# Mutations in a nanobody against a Vampirovibrio OsmC family protein

The nanobody covered a mostly helical surface of an OsmC family protein from Vampirovibrio, where lysines and arginines lay among hydrophobic side chains. All structures and binding effects described here were predicted, not measured.

Target sequence: MTVTVTTLPKEGFRQTITSGPHTFFSDLPAEKGGQDTAADPHQLFYAGWGACTNMTLQLYCRKKGWPLQSVSTHFEEDKQGSKPSIRKRIEIKGNFDEAQLSRLKQIAEKCPVNRLIVNPKQIQVDLVHQDSDA

Starting nanobody: EVQLQESGGGLVQAGGSLRLSCAASGRTFSEYDMGWFRQAPGKEREFVAEIVSKDGSTYYADSVKGRFTISRDNAKNTVYLQMNSLKPEDTAVYYCAAEDFTWGPSYYWGQGTQVTVSS

Folding the sequences together gives this model.
Amino acid sequence: MTVTVTTLPKEGFRQTITSGPHTFFSDLPAEKGGQDTAADPHQLFYAGWGACTNMTLQLYCRKKGWPLQSVSTHFEEDKQGSKPSIRKRIEIKGNFDEAQLSRLKQIAEKCPVNRLIVNPKQIQVDLVHQDSDA
Amino acid sequence: EVQLQESGGGLVQAGGSLRLSCAASGRTFSEYDMGWFRQAPGKEREFVAEIVSKDGSTYYADSVKGRFTISRDNAKNTVYLQMNSLKPEDTAVYYCAAEDFTWGPSYYWGQGTQVTVSS
């Protein structure tokens, strides 16, 4: 999977994001000097995490035949204190017993994006330079 | 990757019992949540039972609760399904499964073992 994020001339901070057949955008809010034309980087980060959480629960319940009617995942940051913290709140609708609800909480933590966030990763960075056109 | 091989299937009279075994080889068995699924002719593969590696908790399809028991023996890399009070509708190919969450919930599957319950 490749995600490409590119600046275009005269679009300020707005980013064009492509991955396979999909195109979407990011921008800065006006108070940070952007045009507020799309979700900012933090919003995109949580959107991806929440979507992954919900889809993992949906797929798991489908395979088990568990009656998931809907799921919503909410994120809130608390920046007070020595470290910022994140509250992840998952709202489940459907007929479930306590054992099933406990299992679904475990499954929500197994989504690939959640694992990517909490587990150590090796990151390699290459800087490639091209001179500007005259 | 993990390889799974089921055994213990066969023909049994209604009301009888069978014990299925699933031998695992390859990567560390104790890290996988394990389960059993079944597929009757002309039907979709359906969940039967699951045993969680972390805490040993078990989950069952409603159709088998009280009759089937899943267990595991990490020293032998083996998962069991004890099937009691068997009914003709339990007739199916039974598949052992190891849950893999690397790219979302998916399964490594065994080859399957046939269980036939005669009336």

Numbering is sequential along each chain, without an antibody scheme. Initially, the binder's Asp33, Glu50 and Glu99, one from each complementarity-determining region (CDR), formed salt bridges with target Arg103, and both glutamates also paired with target Lys64.

## Glutamate 50 to glutamine

The predicted verdict on glutamate 50 to glutamine, in the binder's CDR2, was much worse binding. Glu50 had hydrogen-bonded to target Tyr60 besides forming its two salt bridges. The variant could not be placed reliably on the target, plausibly because a neutral amide cannot replace that charge.

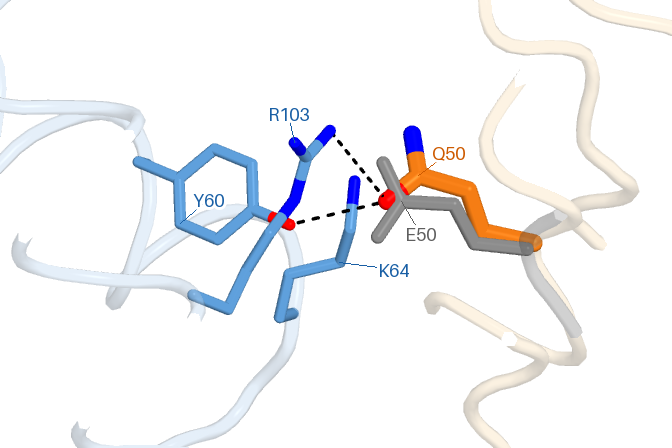
Glutamate 50 to glutamine, with the old side chain gray, the new one orange, and target Tyr60, Lys64 and Arg103 blue. The close-ups each come from a single predicted structure, whose polar contacts are dashed; some don't hold up in repeat predictions, and the text doesn't count them.

## Glutamate 99 to aspartate

Glutamate 99 to aspartate, in CDR3, left the nanobody a weaker predicted binder, without a dependable bound model. Aspartate keeps the charge but is one methylene shorter, perhaps too short to bridge target Lys64 and Arg103.

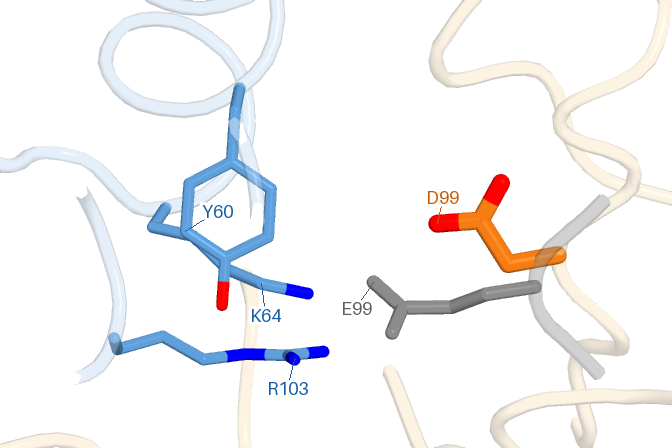
Glutamate 99 to aspartate, beside target Tyr60, Lys64 and Arg103.

## Glycine 104 to phenylalanine

With glycine 104 to phenylalanine in CDR3, predicted affinity increased. Glycine had only grazed target Pro112, whereas the ring lay against target Cys52, Met55, Thr56, Leu59 and Pro112, and binder Trp103 also gained packing with that proline. Covering this largely nonpolar patch probably explained the gain. The variant became the running best.

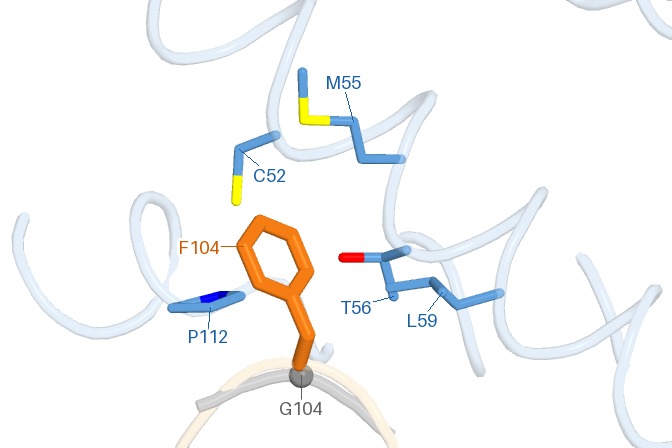
Glycine 104 to phenylalanine, with target Cys52, Met55, Thr56, Leu59 and Pro112.

## Valine 52 to threonine and glutamate 99 to aspartate

Given valine 52 to threonine in CDR2 and glutamate 99 to aspartate in CDR3, modelled binding dropped sharply. Both original residues had contacted target Arg103, and no trustworthy arrangement of the complex emerged. This variant alone could not apportion the loss.

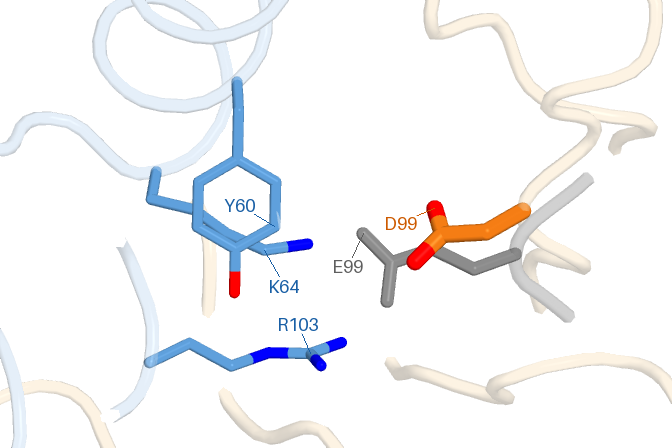
Glutamate 99 to aspartate in the double variant, with target Tyr60, Lys64 and Arg103.

## Glutamate 99 to aspartate alongside binder Phe104

Glutamate 99 to aspartate by itself was predicted to leave the running best far less able to bind. Again the binder's placement was uncertain. Its new Phe104 apparently could not compensate for shortening the acid that had paired with target Lys64 and Arg103.

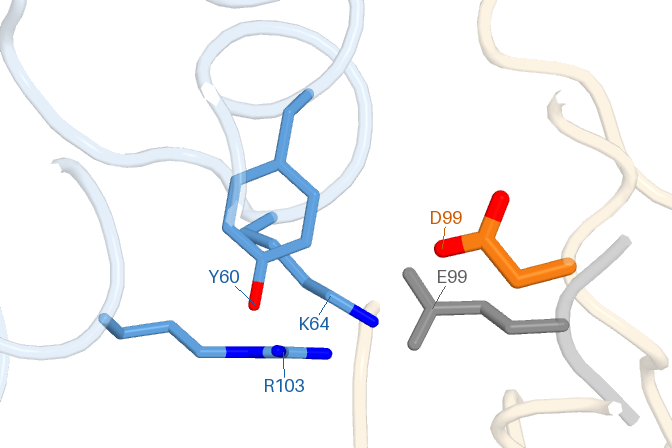
Glutamate 99 to aspartate, near target Tyr60, Lys64 and Arg103.

## Tyrosine 59 to phenylalanine

Tyrosine 59 to phenylalanine, in CDR2, gave a predicted affinity gain. The ring still rested on target Trp66, Ala99 and Arg103, and now also met target Gln100. Losing the hydroxyl may have let it settle more snugly. The mutation joined Phe104 in the running best.

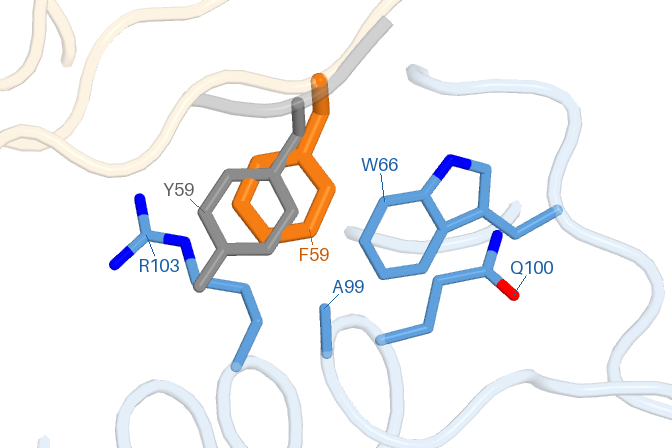
Tyrosine 59 to phenylalanine, with target Trp66, Ala99, Gln100 and Arg103.

## Valine 52 to threonine

For valine 52 to threonine in the binder, the computed verdict was worse binding. Threonine, similar in shape but more polar, stayed against target Arg103, but binder Asp55 lost its hydrogen bond to target Gln106, suggesting a small disturbance of CDR2.

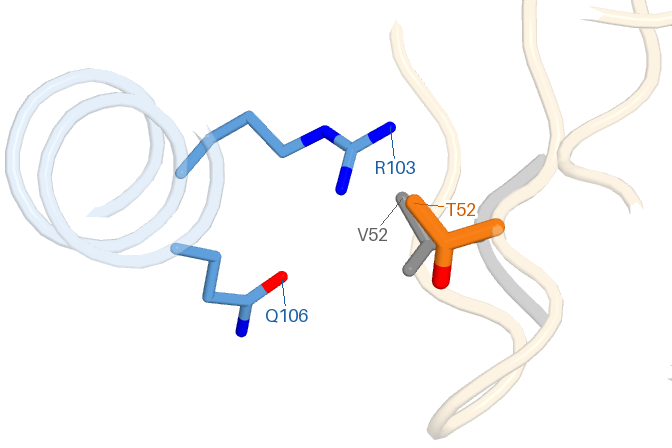
Valine 52 to threonine, with target Arg103 and Gln106.

## Phenylalanine 101 to tyrosine and tryptophan 103 to aspartate

Phenylalanine 101 to tyrosine and tryptophan 103 to aspartate, both in CDR3, made the nanobody a stronger predicted binder. Tyr101 preserved the packing against target Ile107 and Lys110 and the backbone hydrogen bond to target Arg115. Trp103 had leaned on target Pro112, while the aspartate only brushed that residue and Lys110.

These contacts did not explain the gain, although an acid may suit the basic surroundings. Neither mutation could be credited separately, and both entered the running best.

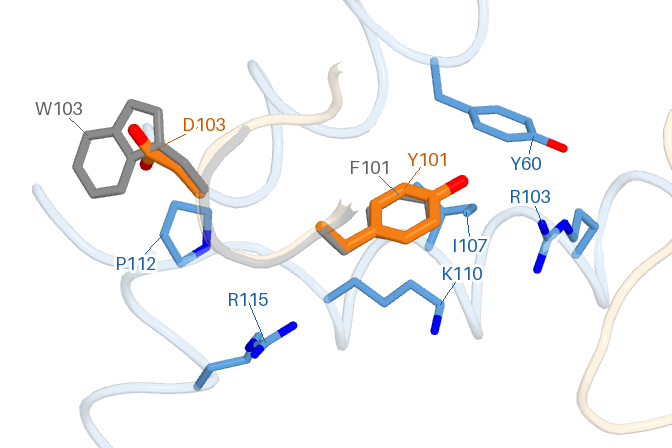
Phenylalanine 101 to tyrosine and tryptophan 103 to aspartate, with target Ile107, Lys110, Pro112 and Arg115.

## Tyrosine 101 to glutamate

With tyrosine 101 to glutamate, the binder's predicted affinity decreased. The backbone bond to target Arg115 survived, but the ring's contacts with target Ile107 and Lys110 disappeared. Binder Asp33 and Glu99 gained salt bridges to Lys110, while Glu99 released target Lys64, and framework Phe37 and Trp109 left target Lys63. The new ion pairs apparently did not repay those losses.

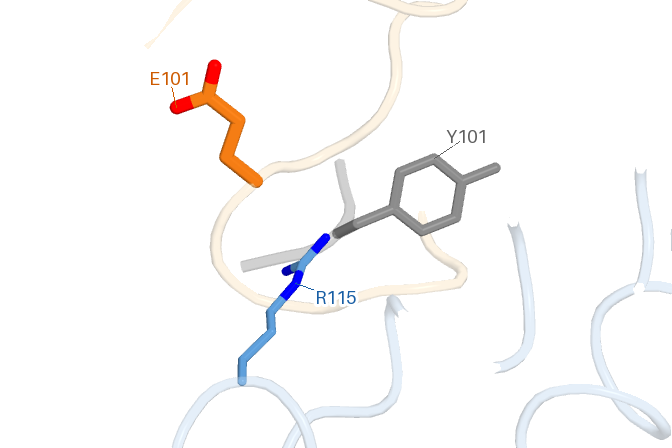
Tyrosine 101 to glutamate near target Arg115, with the old binder superimposed on the new pose.

## Aspartate 33 to tyrosine

Given aspartate 33 to tyrosine in CDR1, computed binding fell steeply. A salt bridge to target Arg103 gave way to packing against Arg103 and Lys110. Binder Glu50, Pro105 and Trp109 also lost packing with target Tyr60, Leu59 and Lys63, respectively. Both lost charge and added bulk may have contributed.

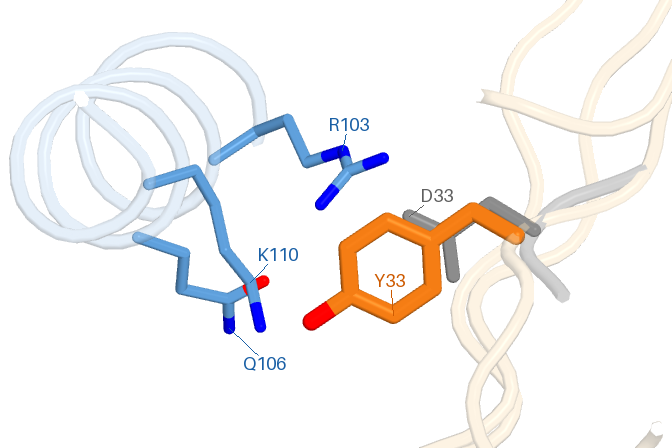
Aspartate 33 to tyrosine, with target Arg103, Gln106 and Lys110.

## Valine 52 to isoleucine and threonine 102 to aspartate

Valine 52 to isoleucine in CDR2, with threonine 102 to aspartate in CDR3, was predicted to leave the nanobody less able to bind. Isoleucine remained against target Arg103, and aspartate made a backbone hydrogen bond to target Arg115, which threonine had scarcely reached. However, the bond from binder Asp55 to target Gln106 was lost, as was the packing of binder Glu50 and Trp109 against target Tyr60 and Lys63. The larger isoleucine may have crowded CDR2, though this variant did not isolate it.

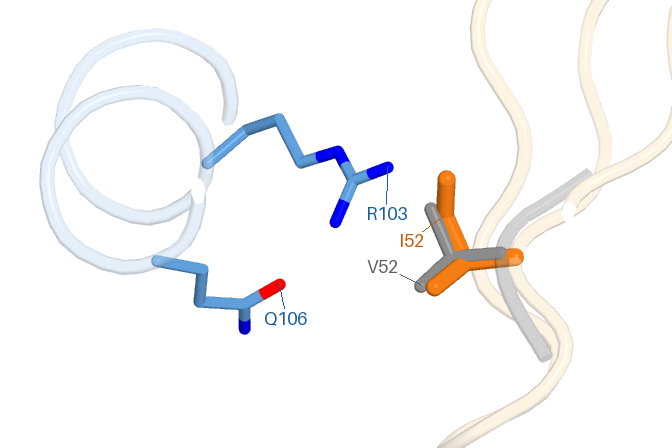
Valine 52 to isoleucine, with target Arg103 and Gln106.

## Tyrosine 107 to phenylalanine

Tyrosine 107 to phenylalanine, in CDR3, brought a predicted affinity loss. The ring still lay against target Lys63, but binder Trp109 no longer did. The hydroxyl may have helped position the residues around that lysine.

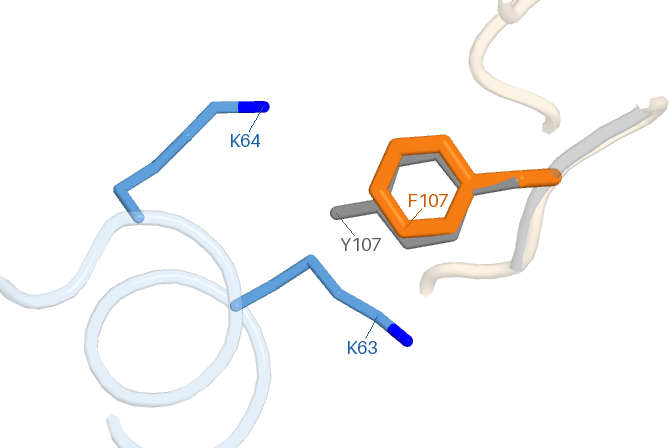
Tyrosine 107 to phenylalanine, with target Lys63 and Lys64.

## Phenylalanine 104 to tyrosine

The predicted verdict on phenylalanine 104 to tyrosine in the binder was roughly steady binding. Tyrosine kept contact with target Cys52, Leu59 and Pro112, though not Met55, suggesting that either ring covered enough of the patch. The running best retained phenylalanine.

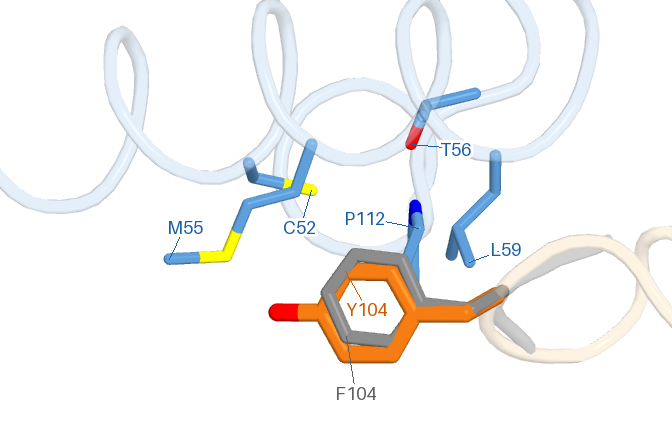
Phenylalanine 104 to tyrosine, with target Cys52, Met55, Thr56, Leu59 and Pro112.

## Phenylalanine 104 to isoleucine

Phenylalanine 104 to isoleucine left the nanobody a much weaker predicted binder. Isoleucine lost target Cys52, Met55 and Leu59 and merely skimmed Pro112. Hydrophobicity seemed insufficient without the reach and flat face of a ring.

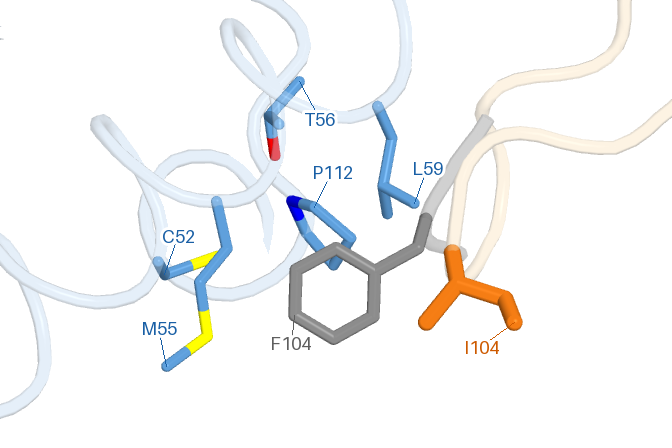
Phenylalanine 104 to isoleucine, with target Cys52, Met55, Thr56, Leu59 and Pro112.

## Tyrosine 101 to asparagine and tyrosine 107 to threonine

With tyrosine 101 to asparagine and tyrosine 107 to threonine, the binder's predicted affinity decreased greatly. Asparagine kept target Lys110 but lost Ile107 and the bond to Arg115, while threonine replaced packing against target Lys63 with a hydrogen bond. Binder Glu99 exchanged target Arg103 for Lys63, and binder Pro105 left target Leu59. Removing two rings probably unsettled CDR3, with each mutation's share unknown.

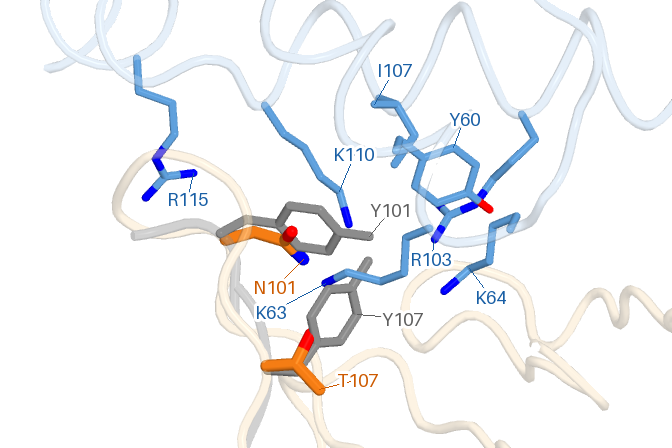
Tyrosine 101 to asparagine and tyrosine 107 to threonine, with target Lys63, Arg103, Ile107, Lys110 and Arg115.

## Aspartate 103 to glutamate

Given aspartate 103 to glutamate in the binder, modelled binding stayed about level. Both acids only grazed target Lys110 and Pro112, and glutamate also brushed Arg115. Length seemed unimportant at this peripheral position, and the running best kept aspartate.

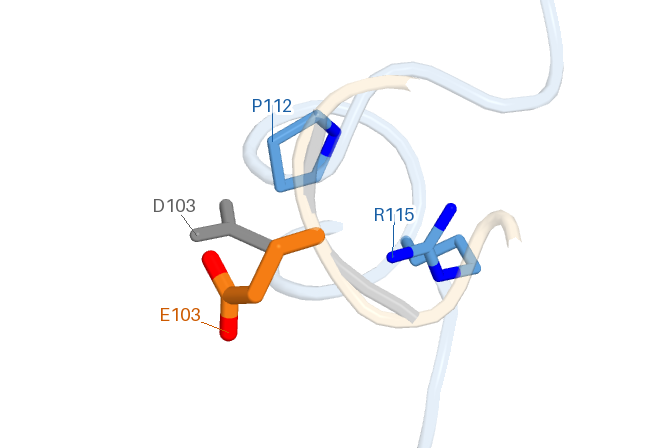
Aspartate 103 to glutamate, with target Pro112 and Arg115.

## Threonine 102 to aspartate

Threonine 102 to aspartate alone was predicted to leave the nanobody about as able to bind. The backbone hydrogen bond to target Arg115 appeared again without evident benefit, and the mutation was not kept. This pointed to binder Ile52 as the likelier liability in the earlier pairing.

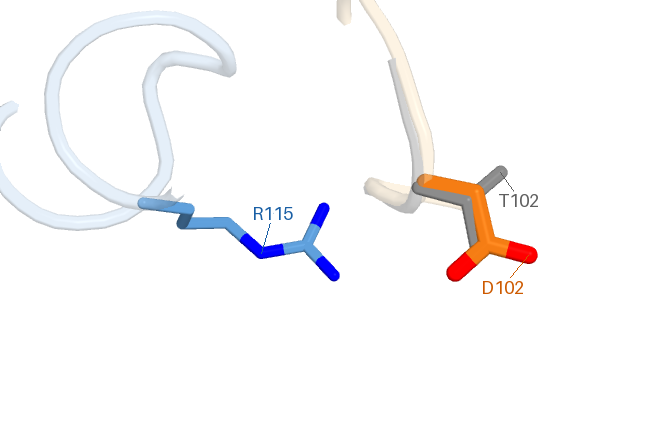
Threonine 102 to aspartate, with target Arg115.

## The resulting design and the target's preferences

The overall best design combined tyrosine 59 to phenylalanine, phenylalanine 101 to tyrosine, tryptophan 103 to aspartate and glycine 104 to phenylalanine. Its predicted binding was far better than the starting nanobody's, with moderate confidence in the modelled interface.

Final sequence: EVQLQESGGGLVQAGGSLRLSCAASGRTFSEYDMGWFRQAPGKEREFVAEIVSKDGSTFYADSVKGRFTISRDNAKNTVYLQMNSLKPEDTAVYYCAAEDYTDFPSYYWGQGTQVTVSS

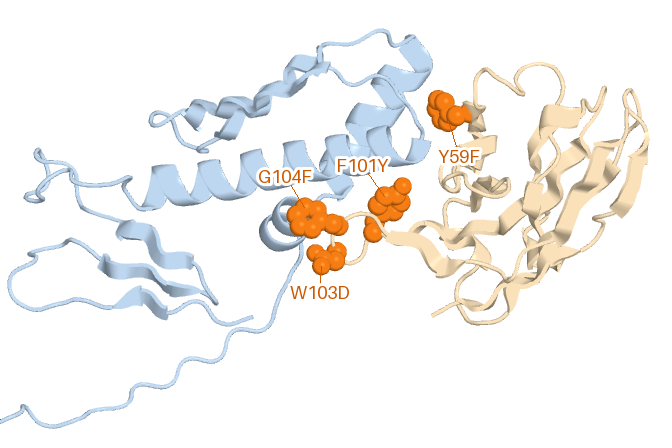
The whole final complex, with the target pale blue, the binder pale orange and side chains that differ from the start as orange spheres.

The predictions favored an acidic center flanked by aromatic rings. Binder Asp33, Glu50 and Glu99 surrounded target Arg103, with the glutamates also holding target Lys64. Around them, the preferred binder residues were phenylalanine or tyrosine at 104 for the nonpolar patch, Phe59 against target Trp66, a ring at 101 over target Ile107 and Lys110, Tyr107 against target Lys63, and Val52 beside target Arg103. Binder position 102 accepted threonine or aspartate, and 103 either acid.

The predictions argued against neutralizing the binder's Asp33 or Glu50, shortening Glu99, making Val52 larger or more polar, removing the Tyr107 hydroxyl, or giving up the rings at 101 and 104, even where new salt bridges formed in exchange.